Researcher: The target is a transcriptional regulator from Bacillales containing a sugar isomerase (SIS) domain. Its sequence, possibly just one domain, is: MEYSLLQKMKYAQQLTAQEKHIVDHILNNPEVVFESTAHELAQATYTSSSTIVRLCKKLGTQGYPDFQLKLALDYQRAPATLPPADHPFNELEDVRSAMDSVPYLYHQALEETRRLLNVSVLQRIANWVKESGRIDIYGSDMNYYLAQQACTKWNELGISAIAHNSPNMHYLNTMNPNVSTLSFVISHTGENQSMVDVAKILNVKNMNVIAITGNNHSSLSRQSTETLLSYGYNEQMRLSKMSSMVSVLYIFDILYMSSIRDSY

The starting minibinder, 87 residues long, is: SYDRRLDAFRQILEAFQQEYAAAEDPKIKELARQIIEIARKMIKLLEDGGDDMTPAQAAEYDRMHKDLYKVMKEFWKEQREYNAAHQ

Modelled complex:
């Protein structure tokens, strides 16, 4: 299914402040694109023509002329797939519109996560899952629930897996060193101090640590044996939790599917 | 690029041929006809000039491109008004 540029703009992740300003300008009146050169649009949005062109490419077109034509087609084809940008409190669509938009957000999160993941790294981690006597997954708040769902799936296969909402210092201090343990630590920023502290302790114990984070240059990633990059976390976007949770779910489900085959 | 522009105008042509056939309102039907005519001229200009448009051909392309969007804007306005009156 092909998604419209209007949807891509409304739900775009990781826009700069300038890019968001341009997008908001366009979403308020998409027809401005058809009346403006890249230069004129840049002037109206207090930016440069090169910024306009880069934004058009980020949105999946080959530049501004391609963006104009594709937007015209999407605008003609719409039943109104997106309302004009309104108040932040009214970002949520009605149920029928949400039925169309949620699949787009999920698809975006899956495709971007797939692009970030390295097959060789995933295969190595999948092998470690098979070789380990125990899996530990550390995550706070919403990440704890992602950890629990992954552990539940692995437990049903007979794989020992435990979710932790905190460093759990008693557990860490009493771990049997003769049981091979693979540990996942989830922090979208990679700077959650409790999660970084878990990774440091596990390193002292010579255990494999897999970071799941949006930042491979973070404190968590530096303490970790491998990093799996997630997508979609953005504190400035109210809907980014949907995207980031789907991203992490996808990572765990890849490893889970690998475990099913290896169980035989 | 040339191939992507040509494809886009062919898609525009198809879309507005369907709108022309379906339109009940005379103003909407006439605007669809104008869009079809401009799209056909733009396709022909691209086919004739290819990657090596003269300055005169490029100026004509830009003028027709501008006219196309102007008529599309009017079409969308009339369609919205028609839909609101007949919902």
């Amino acid at each position: 299914m092909e998604y419209s540029l209007l949807q891509k703009m409304k739900y775009a992740q990781q826009l700069t402040a300038q890019e968001k300003h341009i997008v908001d300008h366009i979403l308020n009146n998409p027809e401005v694109v058809f009346e403006s050169t890249a230069h004129e649009l840049a002037q109206a949005t207090y930016t440069s023509s090169s910024t306009i062109v880069r934004l058009c490419k980020k949105l999946g077109t080959q530049g501004y002329p391609d963006f104009q034509l594709k937007l015209a087609l999407d605008y003609q084809r719409a039943p109104a797939t997106l309302p004009p940008a309104d108040h932040p409190f009214n970002e949520l669509e009605d149920v029928r519109s949400a039925m169309d938009s949620v699949p787009y957000l999920y698809h975006q999160a899956l495709e971007e996560t797939r692009r970030l993941l390295n097959v060789s790294v995933l295969q190595r981690i999948a092998n470690w899952v098979k070789e380990s006597g125990r899996i530990d997954i550390y995550g706070s708040d919403m990440n704890y629930y992602l950890a629990q769902q992954a552990c539940t799936k692995w437990n049903e296969l007979g794989i020992s897996a435990i979710a932790h909402n905190s460093p759990n210092m008693h557990y860490l201090n009493t771990m049997n060193p003769n049981v091979s343990t693979l540990s996942f630590v989830i922090s979208h920023t990679g700077e959650n101090q409790s999660m970084v502290d878990v990774a440091k302790i596990l390193n002292v114990k010579n255990m494999n640590v897999i970071a799941i984070t949006g930042n491979n240059h973070s404190s968590l990633s530096r303490q970790s044996t491998e990093t799996l990059l997630s997508y979609g976390y953005n504190e400035q976007m109210r809907l980014s939790k949907m995207s980031s949770m789907v991203s992490v779910l996808y990572i765990f489900d890849i490893l889970y599917m690998s475990s099913i085959r290896d169980s035989y | 690029s040339y191939d992507r522009r040509l494809d886009a105008f062919r898609q525009i042509l198809e879309a507005f041929q369907q709108e022309y056939a379906a339109a009940e309102d005379p103003k909407i039907k006439e605007l669809a006809r104008q869009i079809i005519e401009i799209a056909r001229k733009m396709i022909k200009l691209l086919e004739d000039g290819g990657d090596d448009m003269t300055p005169a051909q490029a100026a004509e392309y830009d003028r027709m491109h501008k006219d196309l969007y102007k008529v599309m804007k009017e079409f969308w306005k009339e369609q919205r008004e028609y839909n609101a009156a007949h919902q």

Where do they meet?

Modeller: On a mostly helical patch. The binder's first helix lies against target Leu69 and Leu73, with polar links to target Asp66, Gln76 and Arg77. Its third helix covers target Phe34, Ala72 and Tyr75 and forms salt bridges with target Glu31 and Glu35. All structures and outcomes here are computed predictions, not measurements.

Researcher: Should I prioritize Trp76 to Met when choosing which binders to make?

Modeller: No, deprioritize it; predicted binding falls. Binder Trp76 rests against target Glu31, Phe34, Ala72 and Tyr75 and hydrogen-bonds to target Gln76. The mutant cannot be placed reliably, but a thin, flexible methionine probably cannot replace that broad ring.

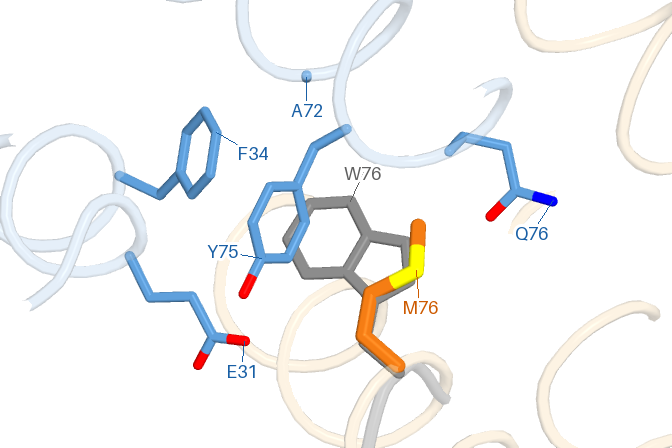
Trp76 to Met on the earlier pose, with the old side chain gray, the new one orange, and target Glu31, Phe34, Ala72, Tyr75 and Gln76 blue. These views use one predicted model apiece and draw its polar contacts as dashes; some don't hold up in repeat predictions, and the text doesn't count them.

Researcher: Describe the binding consequence of Glu19 to Tyr with Tyr69 to His.

Modeller: Decline, the prediction says. Originally, binder Glu19 hydrogen-bonds to target Gln76, and binder Tyr69 touches target Phe34 and Gln68. The mutant's arrangement is uncertain, and either substitution could be responsible.

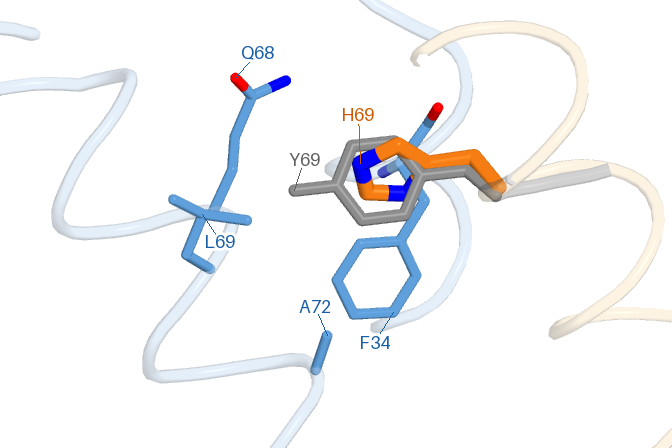
Tyr69 to His on the earlier pose, beside target Phe34, Gln68, Leu69 and Ala72.

Researcher: Does the mutant with Ala8 to Val and Gln11 to Gly bind more tightly than the running best?

Modeller: No; modelled binding is weaker. Binder Ala8 sits against target Leu69, while binder Gln11 lies on target Leu73 and hydrogen-bonds to target Arg77. Valine may crowd its site, and glycine removes a side chain and tends to destabilize helices, but there is no dependable pose to check either idea.

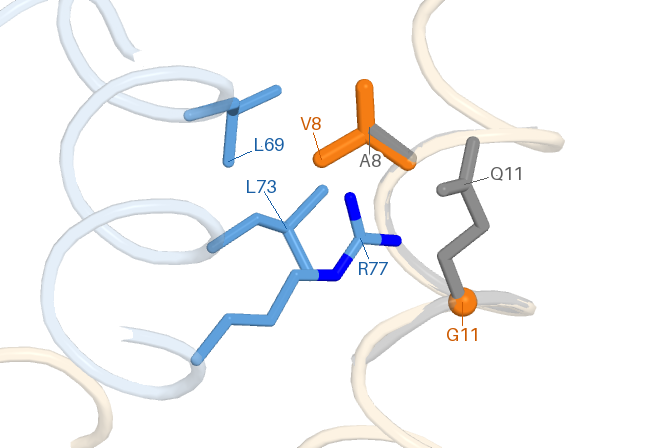
Ala8 to Val and Gln11 to Gly on the earlier pose, with target Leu69, Leu73 and Arg77.

Researcher: Say what Gln11 to Tyr does to the interaction.

Modeller: It loosens the predicted interaction, so the start remains the running best. The new contacts are unresolved, though a rigid ring may be unable to reproduce glutamine's fit against target Leu73 and Arg77.

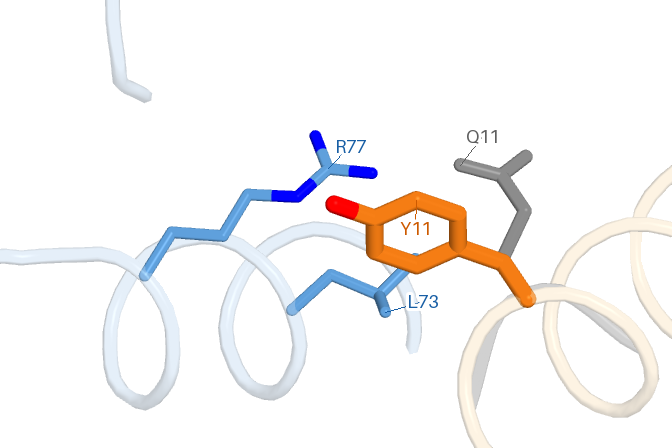
Gln11 to Tyr on the earlier pose, near target Leu73 and Arg77.

Researcher: Could Arg4 to Ser weaken the interaction?

Modeller: Unlikely; it is predicted to strengthen it, and this mutant becomes the running best. Binder Arg4 touches target Gln62 and forms a salt bridge with target Asp66; serine instead hydrogen-bonds to that aspartate. A short side chain may give up less freedom in making its contact.

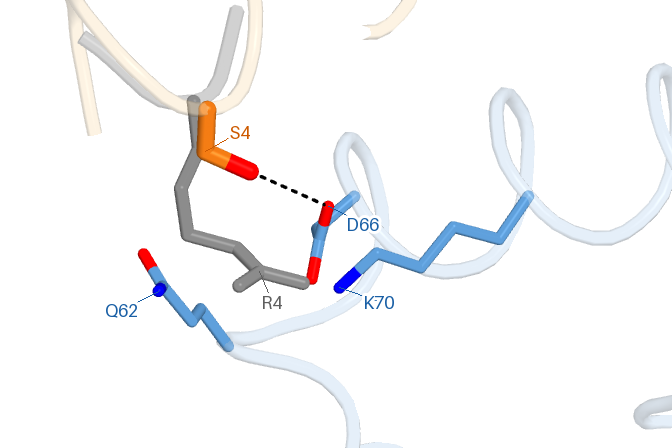
Arg4 to Ser, with target Gln62, Asp66 and Lys70.

Researcher: Should I prioritize Trp76 to Tyr?

Modeller: No; computed binding falls sharply, and the binder has no trustworthy placement. Since methionine also loses, the surface around target Phe34, Ala72 and Tyr75 seems to need tryptophan's size and shape, and perhaps its hydrogen bond to target Gln76.

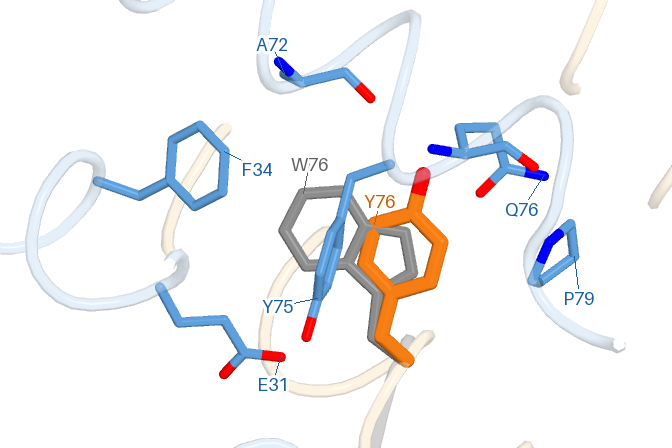
Trp76 to Tyr on the earlier pose, among target Glu31, Phe34, Ala72, Tyr75 and Gln76.

Researcher: Give me a verdict on the effect of Tyr69 to Leu.

Modeller: Improvement, and a large predicted one, so it carries forward. Like tyrosine, the binder's leucine contacts target Phe34 and Gln68, although a hydrogen bond to the backbone of target Leu69 disappears. Binder His65 now touches target Pro65 and hydrogen-bonds to target Gln68, and binder Lys73 reaches target Glu31. The smaller hydrophobic side chain may let the third helix settle more snugly.

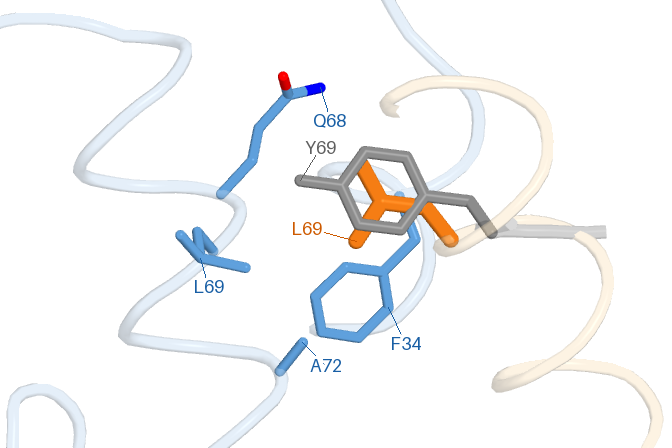
Binder Tyr69 to Leu, with target Phe34, Gln68, Leu69 and Ala72.

Researcher: Does the Phe16 to Tyr mutant bind more tightly than the running best?

Modeller: No; predicted binding is weaker, so Phe16 stays. Both rings lean on target Gln76, and tyrosine even adds a hydrogen bond to it. The contacts do not explain the loss.

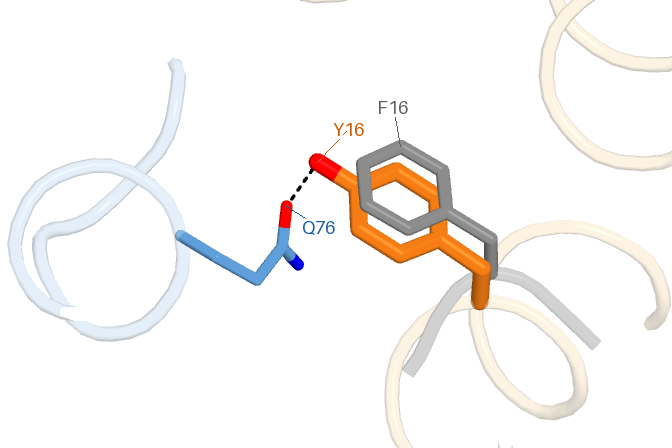
Phe16 to Tyr beside target Gln76.

Researcher: Say what Phe9 to Tyr and Lys73 to Met do together.

Modeller: They tighten the modelled interaction, and both are kept. Binder position 9 still touches target Leu69. Binder Met73 gives up lysine's salt bridge to target Glu35 and its contact with target Glu31, lying against target Phe34 and Glu35 instead. Binder Trp76 also gains packing against target Gln76. Methionine plausibly suits an aromatic neighbour, but neither substitution can claim the credit alone.

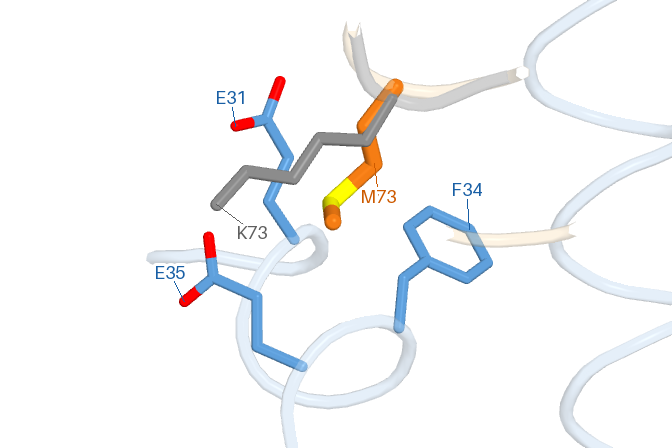
Lys73 to Met, with target Glu31, Phe34 and Glu35.

Researcher: Could Arg5 to Gln weaken the interaction?

Modeller: Unlikely; stronger binding is expected, and it joins the running best. Glutamine keeps arginine's contact with target Leu69 and adds target Asp66, while binder Ser4's hydrogen bond to that aspartate reappears. Farther away, binder Arg80 trades its salt bridge to target Glu31 for contact with target Pro84, and binder Trp76 loses its added packing. A better local fit may outweigh those losses.

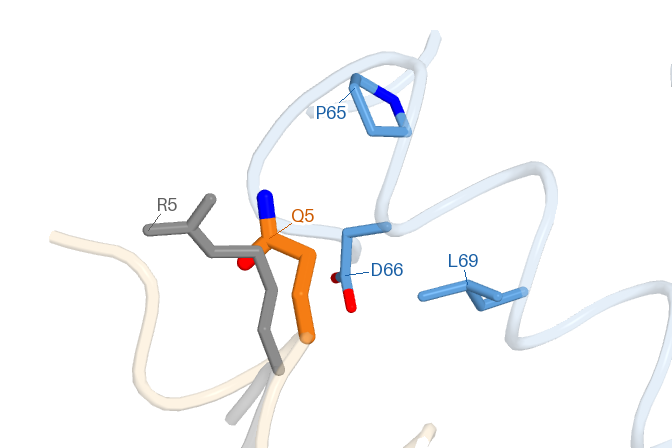
Arg5 to Gln, with target Pro65, Asp66 and Leu69.

Researcher: Should I prioritize the reversal, Met73 to Lys?

Modeller: No particular reason; predicted binding is about the same, so Met73 stays. Methionine here touches target Glu31, Phe34 and Glu35, whereas lysine meets only Glu35 and restores the salt bridge. Packing and charge pairing seem to trade evenly. That hints that binder Tyr9 mattered in the earlier pair, though the background has since changed.

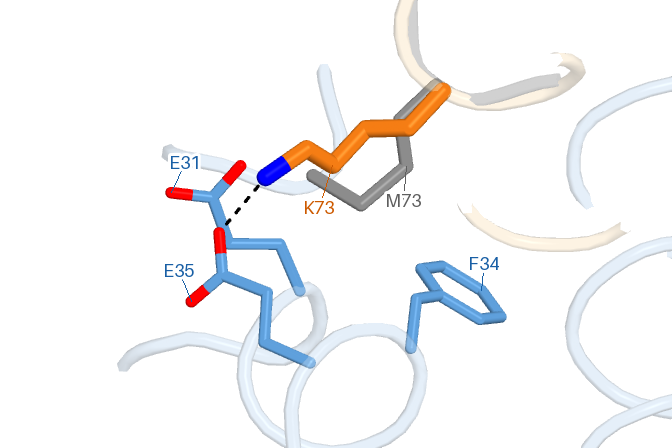
Met73 to Lys, with target Glu31, Phe34 and Glu35.

Researcher: What follows from Tyr9 to Leu with His65 to Arg?

Modeller: Improvement, by prediction, and both carry forward. Binder Leu9 still meets target Leu69. Binder Arg65, like histidine, lies against target Pro65 and Leu69 and hydrogen-bonds to target Gln68. Binder Arg80 leaves target Pro84 and regains its salt bridge to target Glu31, while binder Ala8 loses touch with target Leu69. The substituted positions keep their partners, so the contacts do not show which one helps.

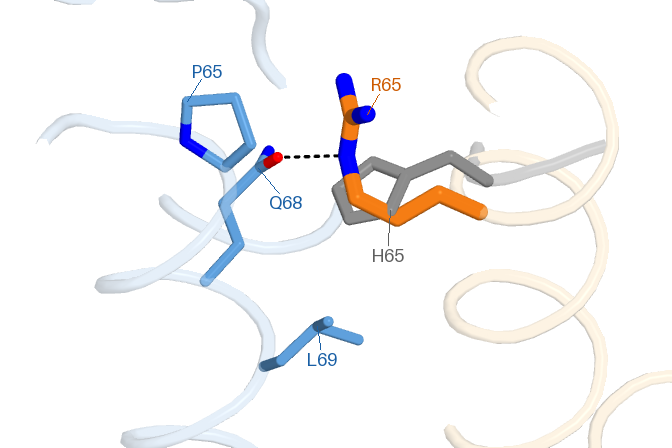
His65 to Arg, with target Pro65, Gln68 and Leu69.

Researcher: Does the Ser4 to Gln mutant bind more tightly than the running best?

Modeller: No; computed binding is weaker, and serine stays. Binder Ser4 hydrogen-bonds to target Asp66 and Lys70. Glutamine bonds to target Gln62 instead, and binder Gln5 comes away from target Pro65, Asp66 and Leu69. As with arginine, a longer side chain seems to fit this end of the helix less well.

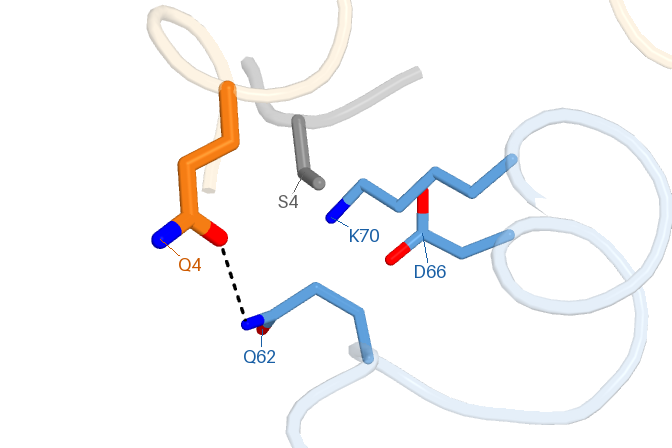
Ser4 to Gln, with target Gln62, Asp66 and Lys70.

Researcher: Say what Ala59 to Glu does to the interaction.

Modeller: Nothing notable; the predicted interaction holds, and Ala59 is retained. Neither side chain at this third-helix position makes lasting contact with the target, which probably explains the indifference.

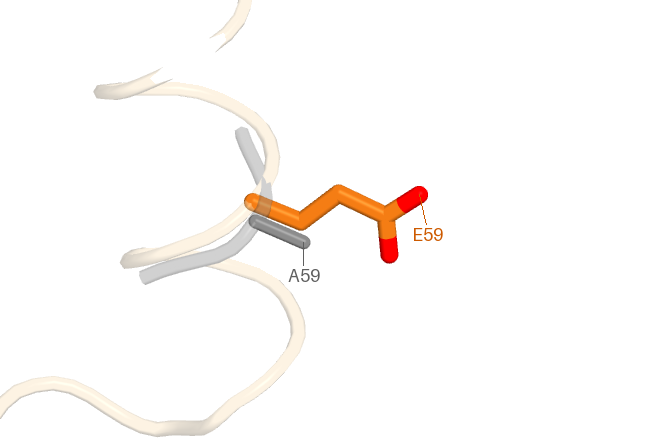
Ala59 to Glu, with no target residue close enough to draw.

Researcher: Could Ser4 to Thr with Ile12 to Arg weaken the interaction?

Modeller: Yes, it is predicted to weaken it greatly, so neither is kept. Binder Thr4 retains the hydrogen bond to target Lys70 but loses the one to target Asp66. Binder Arg12 keeps isoleucine's contact with target Leu73, bonds to its backbone and touches target Gln76, but brings positive charge close to target Arg77. Other contacts shift too: binder Leu9 moves from target Leu69 to Leu73, which binder Gln11 leaves. Charge repulsion is a plausible cause, though threonine may share the blame.

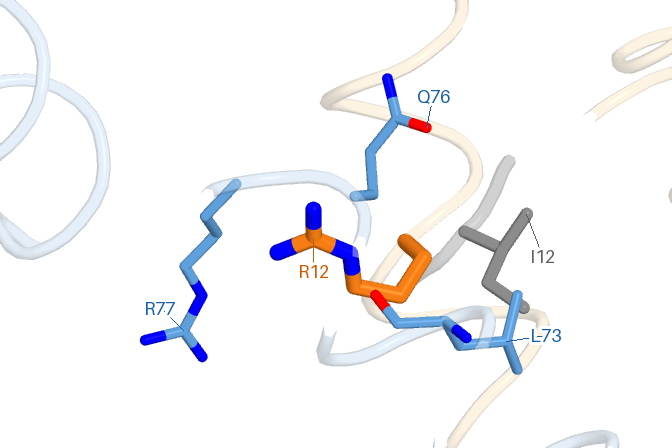
Ile12 to Arg, with the old binder laid onto the new pose, near target Leu73, Gln76 and Arg77.

Researcher: Which design is best overall?

Modeller: The one carrying Arg4 to Ser, Arg5 to Gln, Phe9 to Leu, His65 to Arg, Tyr69 to Leu and Lys73 to Met. It is predicted to bind far better than the start, with a confidently modelled interface. Its sequence is: SYDSQLDALRQILEAFQQEYAAAEDPKIKELARQIIEIARKMIKLLEDGGDDMTPAQAAEYDRMRKDLLKVMMEFWKEQREYNAAHQ

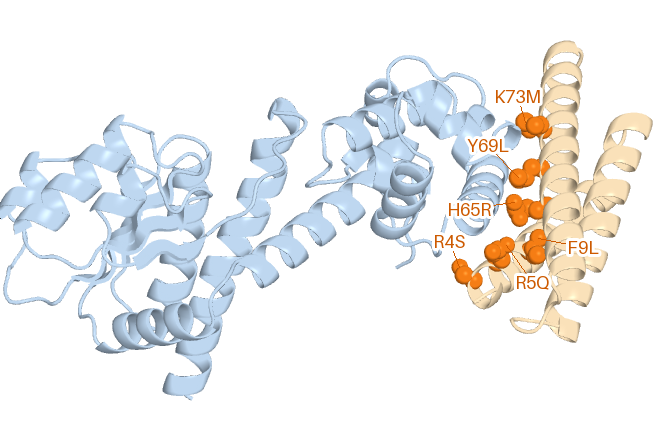
The whole final complex, with the target pale blue, the binder pale orange and side chains that differ from the start as orange spheres.

Researcher: What does this target want from a binder?

Modeller: On the binder's third helix, the predictions favor tryptophan at 76, spanning target Phe34, Ala72, Tyr75 and Gln76, and leucine at 69, against target Phe34 and Gln68. Binder position 73 accepts methionine or lysine. Binder Arg65 and Arg80 supply polar links to target Gln68 and Glu31, though neither is tested alone.

On the first helix, they favor a small hydrogen-bonding serine at 4 and glutamine at 5, near target Asp66. Hydrophobic side chains at binder positions 9 and 12 cover target Leu69 and Leu73, while glutamine at 11 and phenylalanine at 16 each fare better than tyrosine.

The predictions argue against shrinking binder Trp76 or lengthening binder Ser4 and, more tentatively, against putting positive charge beside target Arg77. Across this site, they appear to reward good fit more reliably than an added hydrogen bond or salt bridge.